Client: My target is a bacterial ferritin-like diiron domain protein, and the site is a mostly helical, glutamate-rich surface near its C-terminus.

Target sequence: MTDLNRVYADEWLAHFYFLHAAHMVSGINSEEIAEVFKKSAADELGHAGKIAERIIQLGGVPVAKIEDLANISHMSKVTFPRDTSDLKGFIKVFLEAERSAIDSYNELLKKTHQKDIVTHELIEHILEDEVADEEEFENLLG

Starting minibinder: SVEKEAKKKARRILDYAEDFLDDDDSEPSNRILSRMKRMFRRFLKRHLGEEPEDDDELIKEIKKIANAN

Here is the predicted structure of the unmutated complex.
């Protein structure tokens, strides 16, 4: 339960950070990168919703207060380049965030494997999206 | 270093496969593993100049790099 609320918080902060970055990026190619970030923000919001549903199904309560999301999230200390035209700098921040999220979801897969198949399958679907984002960001930095 | 990053990426692939060997009905696990292997192929070509010809050669290279000193 605690681990689900932590990744729930991570997804909310990721959603916020992607939207923020989408608004801030500037310069050549920034429209394309902003669209990538907007899509990622939408995906993270969908993940947060599915995790909340699972928490409720398990008899828990998703974290209700914004400040509590920030306090429990592993993403509470993300910082972006001050130069908004540094598109690769923004992508690198999210690449590191994706890798951290992948580690968290891998740990949840281990904890739920052969114990809670419903949660395991949910987390596996989310992990697929996170690794796909990692690949996309690596390709953009290429 | 490129060598340290290569070892970390190769180890991730082997650990994921080993940890979920008994999950034979999961399509996401197959897609995740396939994507990790594709990412590693790109890494090998770009940073090490290597292009394994097929999945068998890729798996051999993954095991070699994951276990390198």
């Amino acid at each position: 339960m605690t681990d689900l609320n932590r990744v729930y918080a991570d997804e909310w902060l990721a959603h916020f950070y992607f939207l923020h970055a989408a608004h801030m990026v500037s310069g050549i190619n920034s429209e394309e990168i902003a669209e990538v970030f907007k899509k990622s923000a939408a995906d993270e919001l969908g993940h947060a919703g599915k995790i909340a549903e699972r928490i409720i199904q398990l008899g828990g309560v998703p974290v209700a207060k914004i400040e509590d999301l920030a306090n429990i999230s592993h993403m509470s200390k993300v910082t972006f380049p001050r130069d908004t035209s540094d598109l690769k700098g923004f992508i690198k921040v999210f690449l590191e965030a994706e890798r951290s999220a992948i580690d968290s979801y891998n740990e949840l897969l281990k904890k739920t494997h052969q114990k809670d198949i419903v949660t395991h399958e949910l987390i596996e679907h989310i992990l697929e999206d996170e690794v796909a984002d990692e690949e996309e960001f690596e390709n953009l930095l290429g | 270093s490129v060598e340290k990053e290569a070892k970390k990426k190769a180890r991730r692939i082997l650990d994921y496969a080993e940890d979920f060997l008994d999950d034979d009905d999961s399509e996401p696990s197959n897609r995740i593993l396939s994507r990790m292997k594709r990412m590693f192929r790109r890494f090998l070509k770009r940073h090490l100049g290597e292009e394994p010809e097929d999945d068998d050669e890729l798996i051999k290279e993954i095991k070699k790099i994951a276990n390198a000193n």

Consultant: All structures and binding effects here are predictions from modelled interfaces, not measurements. Residues numbered 99 and above are the target's; lower numbers are the binder's. Each mutant is compared with the template, the best design so far.

Client: Does Ser29Leu leave binding intact?

Consultant: Yes, and it is predicted to improve it. In the binder's second helix, serine only grazes target Glu124, whereas leucine rests against it. That added packing probably outweighs Phe20 losing contact with His113. This mutant becomes the template.

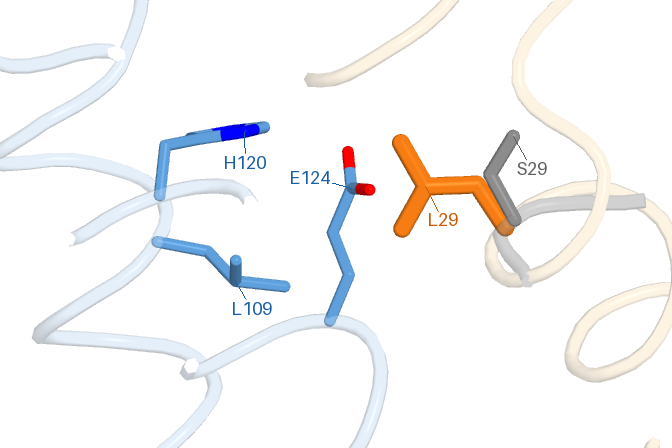
Ser29Leu near target Leu109, His120 and Glu124, with the old side chain gray, the new one orange and target residues blue. The close-ups each come from a single predicted structure, whose polar contacts are dashed; a bond that most other predictions lack is treated as absent in the text.

Client: Is Met39Val a tighter or a looser binder than the template?

Consultant: Far looser, in the prediction. Both side chains lie against Glu134 and Glu135 from the second helix, but salt bridges shift: Lys9 trades Glu138 for Glu134, Arg12 trades Glu134 for Asp103, and Lys8 also reaches Asp103. Short, branched valine may seat the helix differently from flexible methionine.

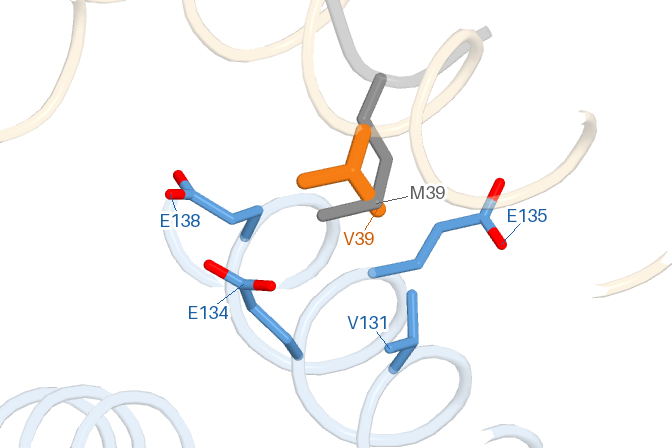
Met39Val beside target Val131, Glu134, Glu135 and Glu138.

Client: How would you classify the effect of Lys9Leu, Arg35His and Arg46Leu together?

Consultant: Predicted binding is greatly decreased, with no reliable binding position. In the template, Lys9 pairs with Glu138, Arg35 with Glu135, and Arg46 hydrogen-bonds to the Gly142 backbone. Removing three positive charges probably suits this acidic surface poorly, though no single replacement can be blamed.

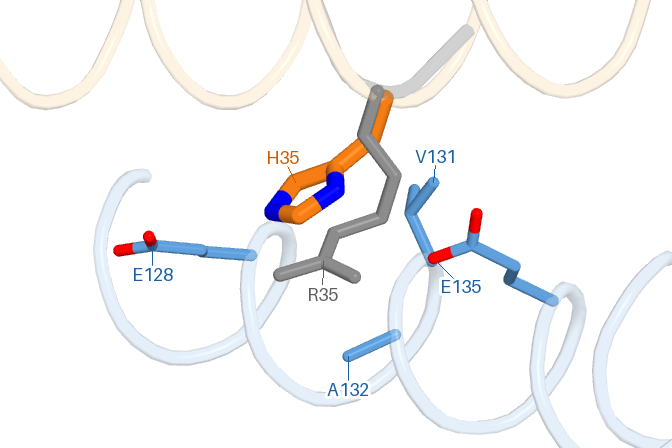
Arg35His overlaid on the template's pose, near target Glu128, Val131, Ala132 and Glu135.

Client: Does binding survive Asp23Gly?

Consultant: Yes, it is predicted to be essentially untouched. This loop aspartate hydrogen-bonds to His113 but sits near the like-charged Glu124. Glycine makes no lasting contact, so the lost bond and the relieved repulsion may cancel. The template stays.

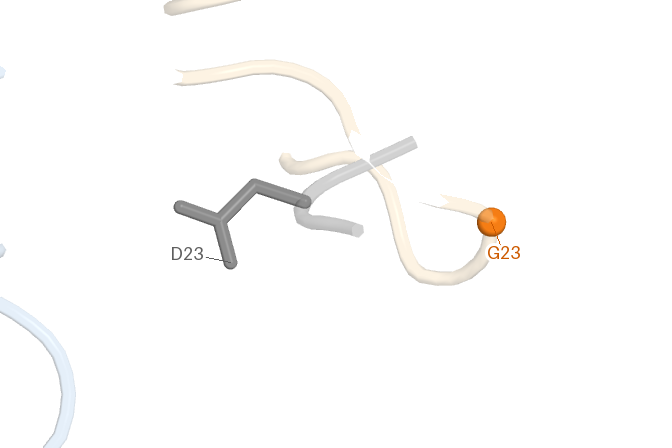
Asp23Gly with the old binder overlaid on the new pose, and no target residue close enough to draw.

Client: Tighter or looser with Lys9Arg, Phe20Tyr and Ile32Thr?

Consultant: Much looser, as modelled. Arg9 keeps the Glu138 salt bridge, but Tyr20 loses phenylalanine's contact with Leu109, and Thr32 touches Val131 instead of isoleucine's partners, Leu127 and Glu128. Ser26 and Pro28 also let go of the target, despite new contacts from Arg12 and Tyr16. A smaller, polar residue at 32 may unsettle the central packing, but it is not tested alone.

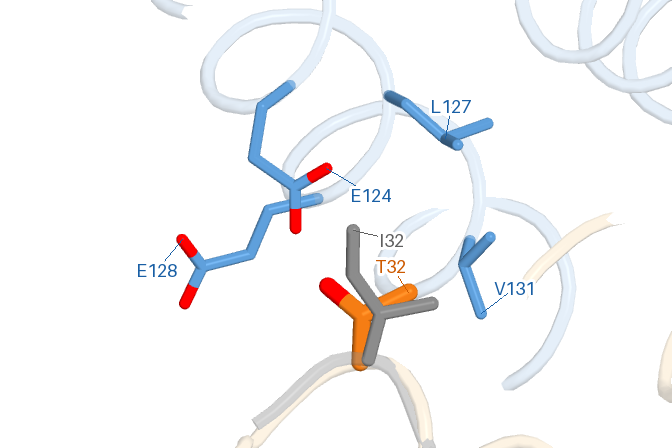
Ile32Thr among target Glu124, Leu127, Glu128 and Val131.

Client: Where do you place Glu5Ser with Arg12Glu?

Consultant: As a large predicted decrease, without a dependable docking arrangement. Both sit in the first helix, where Glu5 only brushes Arg99 and Arg12 forms a salt bridge with Glu134. Putting a negative charge opposite that glutamate is the likelier cause.

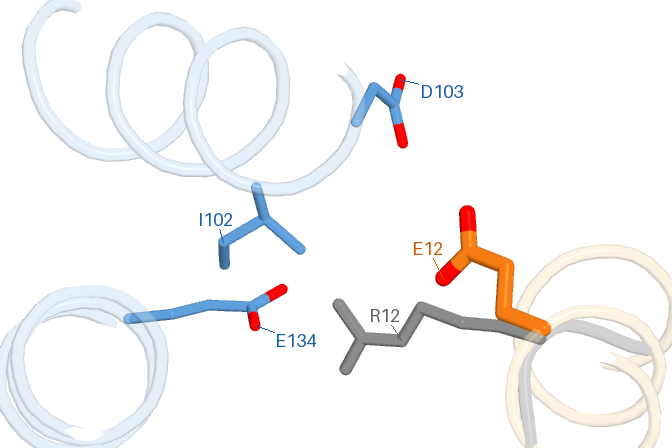
Arg12Glu overlaid on the template's pose, near target Ile102, Asp103 and Glu134.

Client: Do Asp19Trp and Arg35Tyr preserve binding?

Consultant: No, they are predicted to impair it. Trp19 lies against Lys110 and His113 but gives up aspartate's salt bridge to Lys110. Tyr35 still covers Val131 and Ala132 but loses Glu135, and Met36 slips off Val131. Aromatic packing apparently fails to repay two lost charge pairs.

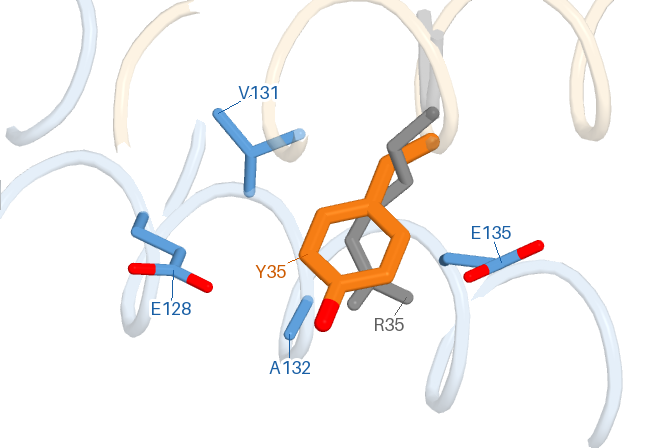
Arg35Tyr beside target Glu128, Val131, Ala132 and Glu135.

Client: Does Ile32Arg with Arg35Met bind more tightly or more loosely?

Consultant: Far more loosely by prediction, and its placement is uncertain. A charged group replaces the isoleucine that rests on hydrophobic Leu127, while methionine cannot form Arg35's salt bridge with Glu135. Net charge is conserved, which suggests that the position of a charge matters.

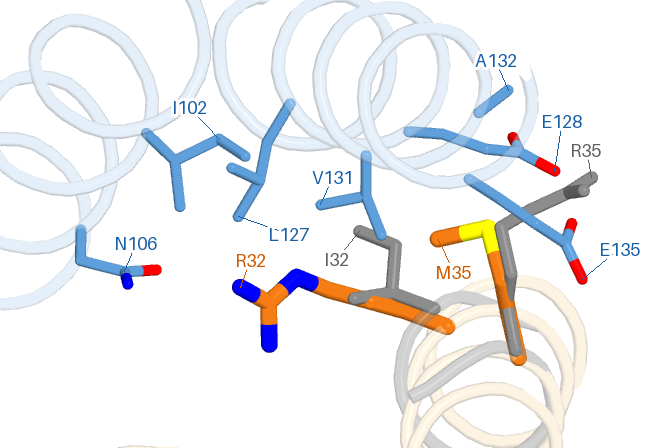
Ile32Arg and Arg35Met overlaid on the template's pose, near target Leu127, Glu128, Val131 and Glu135.

Client: Increased, decreased or unchanged for Pro28Ser with Met39Asn?

Consultant: Sharply decreased in the models, which settle on no convincing pose. Pro28, early in the second helix, sits against Glu124 and His125, and Met39 against Glu134 and Glu135. Small polar replacements plausibly strip packing from both places.

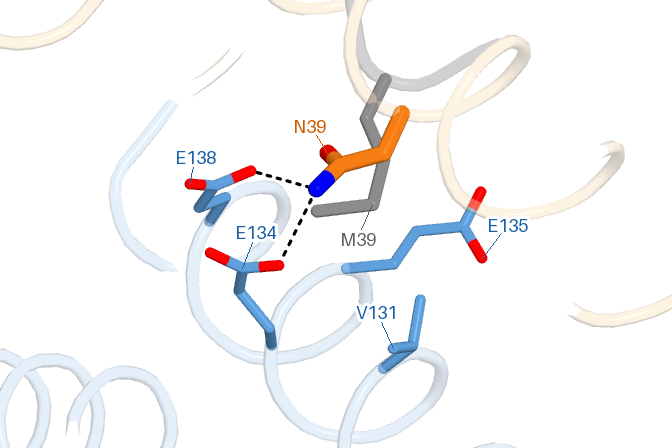
Met39Asn near target Val131, Glu134, Glu135 and Glu138.

Client: Is binding intact with Tyr16Leu, Phe20Tyr and Arg46Lys?

Consultant: Yes, predicted binding is about the same. Tyr16 only skims Asn106 and Leu127, and leucine skims Leu109 instead. Tyr20 loses the Leu109 contact, while Lys46 keeps the hydrogen bond to Gly142. New salt bridges, Lys8 to Asp103 and Lys9 to Glu134, may offset the lost packing. The template is unchanged.

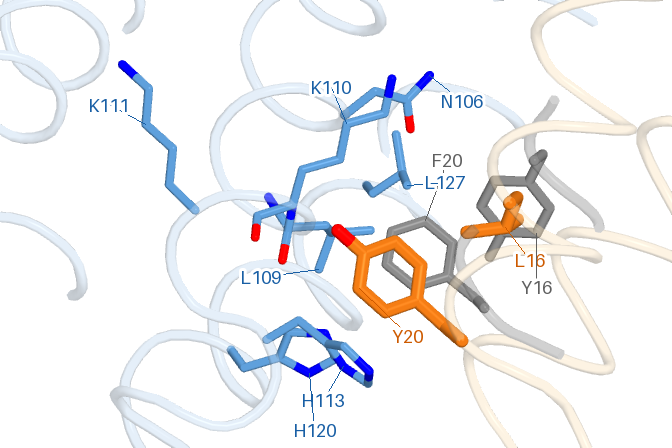
Tyr16Leu and Phe20Tyr near target Asn106, Leu109, Lys110 and Leu127.

Client: Against the template, is Lys9His with Phe20Leu and Ile32Arg tighter or looser?

Consultant: Much looser is the prediction, with no trustworthy pose. Histidine, mostly neutral, is a poor substitute for lysine opposite Glu138, and leucine offers Leu109 less surface than phenylalanine. Arginine again displaces the hydrophobic Ile32, a plausible common cause in both mutants that carry it.

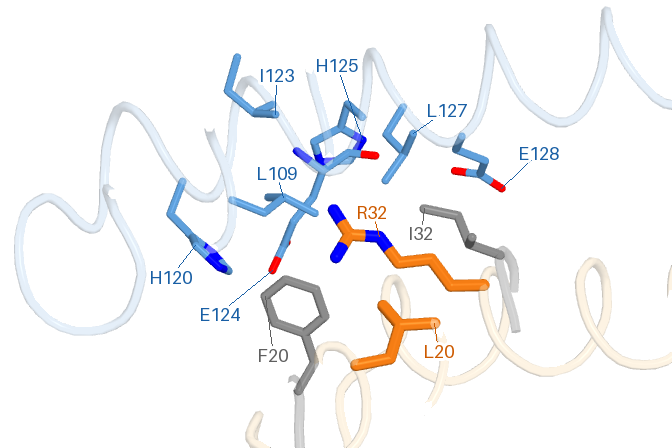
Phe20Leu and Ile32Arg overlaid on the template's pose, near target Leu109, His120, Leu127 and Glu128.

Client: How do you class Arg12Leu with Arg38Ile?

Consultant: Computed binding is greatly decreased, and the binder finds no clear position. Arg12 pairs with Glu134 from the first helix, and Arg38 with Glu135 from the second. Hydrophobic replacements probably leave these adjacent acids short of partners.

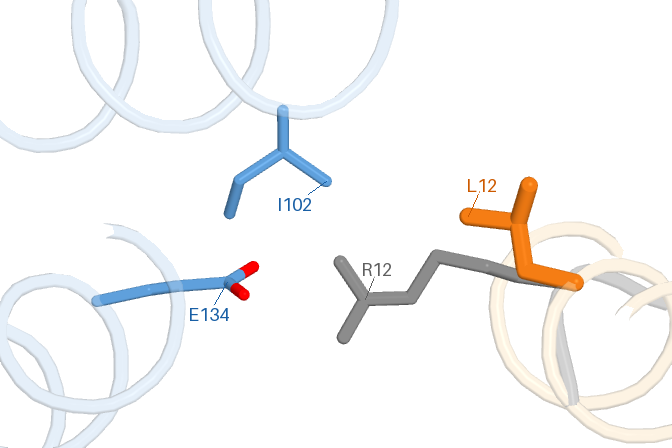
Arg12Leu overlaid on the template's pose, near target Ile102 and Glu134.

Client: Does Phe20Tyr alone leave binding intact?

Consultant: Yes, essentially untouched in the prediction. Here either ring rests on Leu109, so the added hydroxyl seems tolerated. This points toward the other replacements, or the combination, in the earlier mutant with Lys9Arg and Ile32Thr. The template keeps phenylalanine.

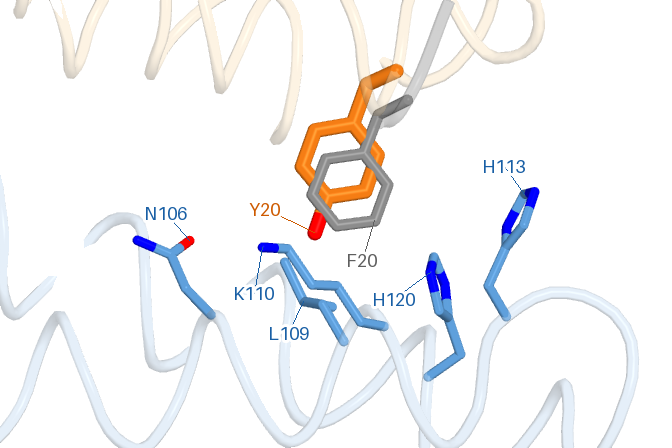
Phe20Tyr near target Asn106, Leu109, Lys110, His113 and His120.

Client: Would Asp23Glu with Arg35Gln be tighter or looser?

Consultant: Predicted to be far looser. Glu23 reaches His120 as well as His113, though it remains near Glu124. Gln35 still covers Val131 and Ala132, but a hydrogen bond replaces the salt bridge to Glu135, which Arg42 picks up. Losing the charge at 35 is the likelier cause, as every mutant lacking that arginine fares worse, though always alongside other replacements.

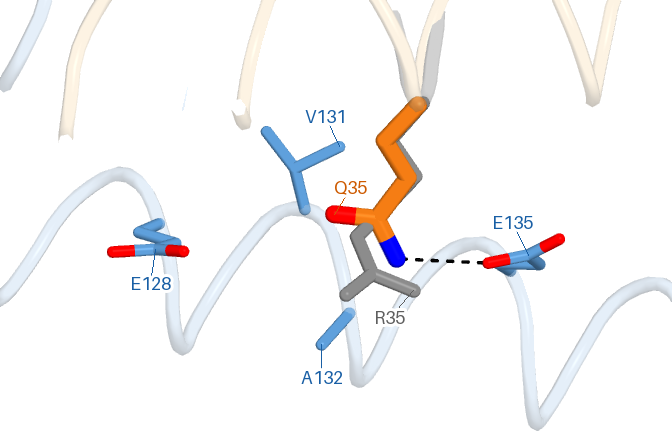
Arg35Gln beside target Glu128, Val131, Ala132 and Glu135.

Client: What is the classification for Lys9Tyr?

Consultant: Decreased predicted binding. Tyrosine removes the repulsion between Lys9 and Arg99, but offers Glu138 only a hydrogen bond. The salt bridge appears to be worth more than that repulsion costs.

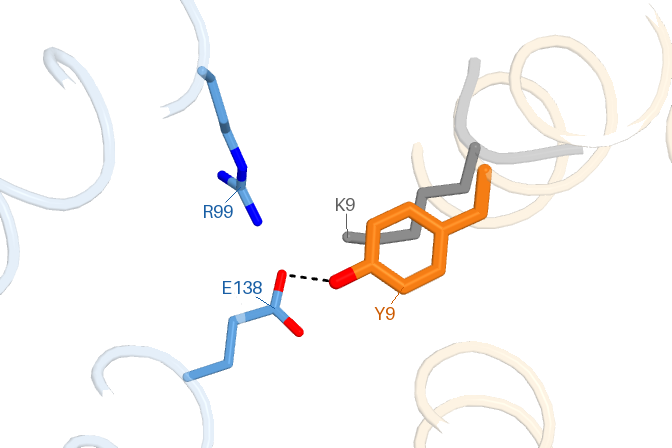
Lys9Tyr near target Arg99 and Glu138.

Client: Does binding hold with Glu5Ile, Arg31Tyr and Met36Ser?

Consultant: No, it is predicted to suffer badly, and no pose is credible. Glu5 has little contact to lose, but Arg31 both lies along Glu128 and pairs with its charge, and Met36 covers Val131. Either loss could matter.

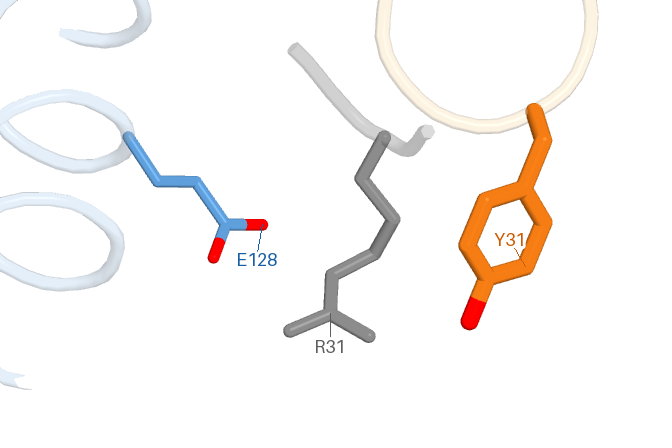
Arg31Tyr overlaid on the template's pose, near target Glu128.

Client: Tighter or looser for Asp22Phe with Lys45Arg?

Consultant: Tighter, as predicted by the models. At the end of the first helix, Asp22 hardly reaches His113, whereas phenylalanine packs against it. Phe20 gains Asn106 and Lys110, although Met36 loses Val131. Position 45 has no stable contact either way, so the new ring is the likelier contributor, though not tested separately. Both replacements enter the template.

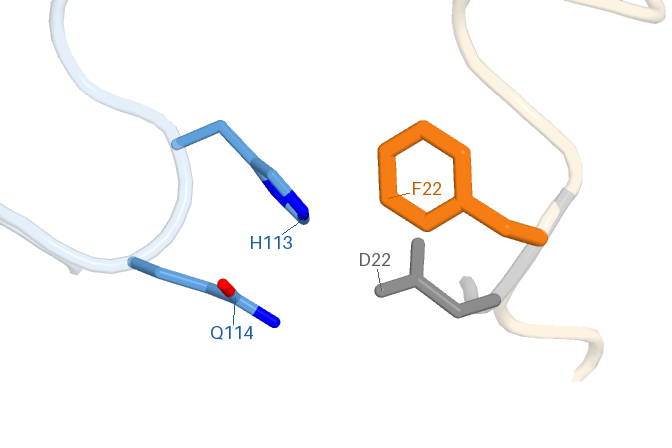
Asp22Phe near target His113 and Gln114.

Client: How would you classify Asp15Val, Arg46Lys and Glu61Ala together?

Consultant: Predicted binding is increased. Positions 15 and 61, in the first and third helices, make no lasting target contact before or after, and Lys46 holds Gly142 as arginine does. Elsewhere, Glu5 pairs with Arg99 and Tyr16 bonds to Asn106, while Asp19 releases Lys110 and Phe20 leaves Asn106. The replaced residues' contacts do not explain the gain; shedding two negative charges near an acidic target may help. All three are kept.

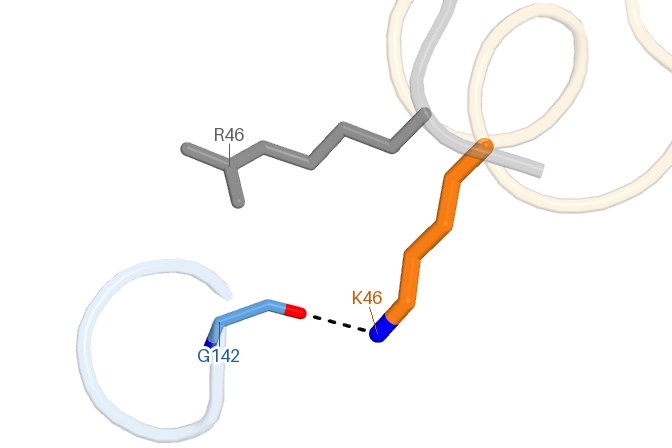
Arg46Lys beside target Gly142.

Client: Which design is best overall?

Consultant: That last mutant, carrying Asp15Val, Asp22Phe, Ser29Leu, Lys45Arg, Arg46Lys and Glu61Ala. It is predicted to bind far better than the start, with a confidently modelled interface. In that model, Met36 is back on Val131, and Phe22 is not among the steady contacts.

Final sequence: SVEKEAKKKARRILVYAEDFLFDDDSEPLNRILSRMKRMFRRFLRKHLGEEPEDDDELIKAIKKIANAN

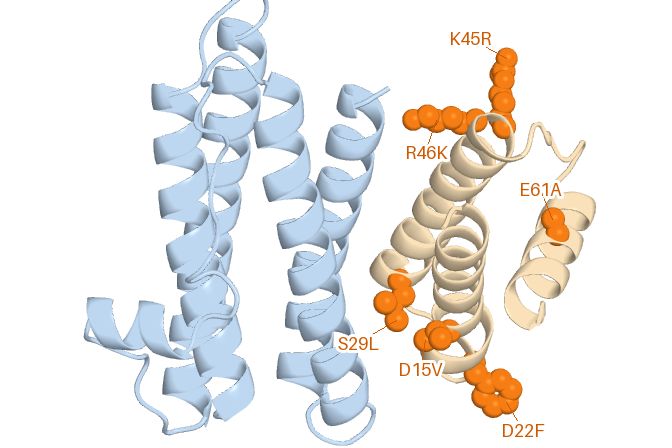
The final complex, with the target pale blue, the binder pale orange and side chains that differ from the start as orange spheres.

Client: So what does this target want from a binder?

Consultant: The predictions favor positive side chains facing its glutamates: Lys9 at Glu138, Arg12 at Glu134, Arg31 at Glu128, and Arg35 and Arg38 at Glu135. Among these they favor nonpolar packing, with Pro28 and Leu29 on Glu124, Ile32 on Leu127, Met36 on Val131 and Met39 along Glu134 and Glu135. At the edges, phenylalanine or tyrosine at 20 suits Leu109, arginine or lysine at 46 suits the Gly142 backbone, and position 23 tolerates glycine.

They argue against neutralizing or reversing those positive charges, putting polar or charged residues at 32, and shortening Met39. The evidence is most direct for positions 9, 29 and 39, where single replacements shift predicted binding; most of the rest is inferred from combinations.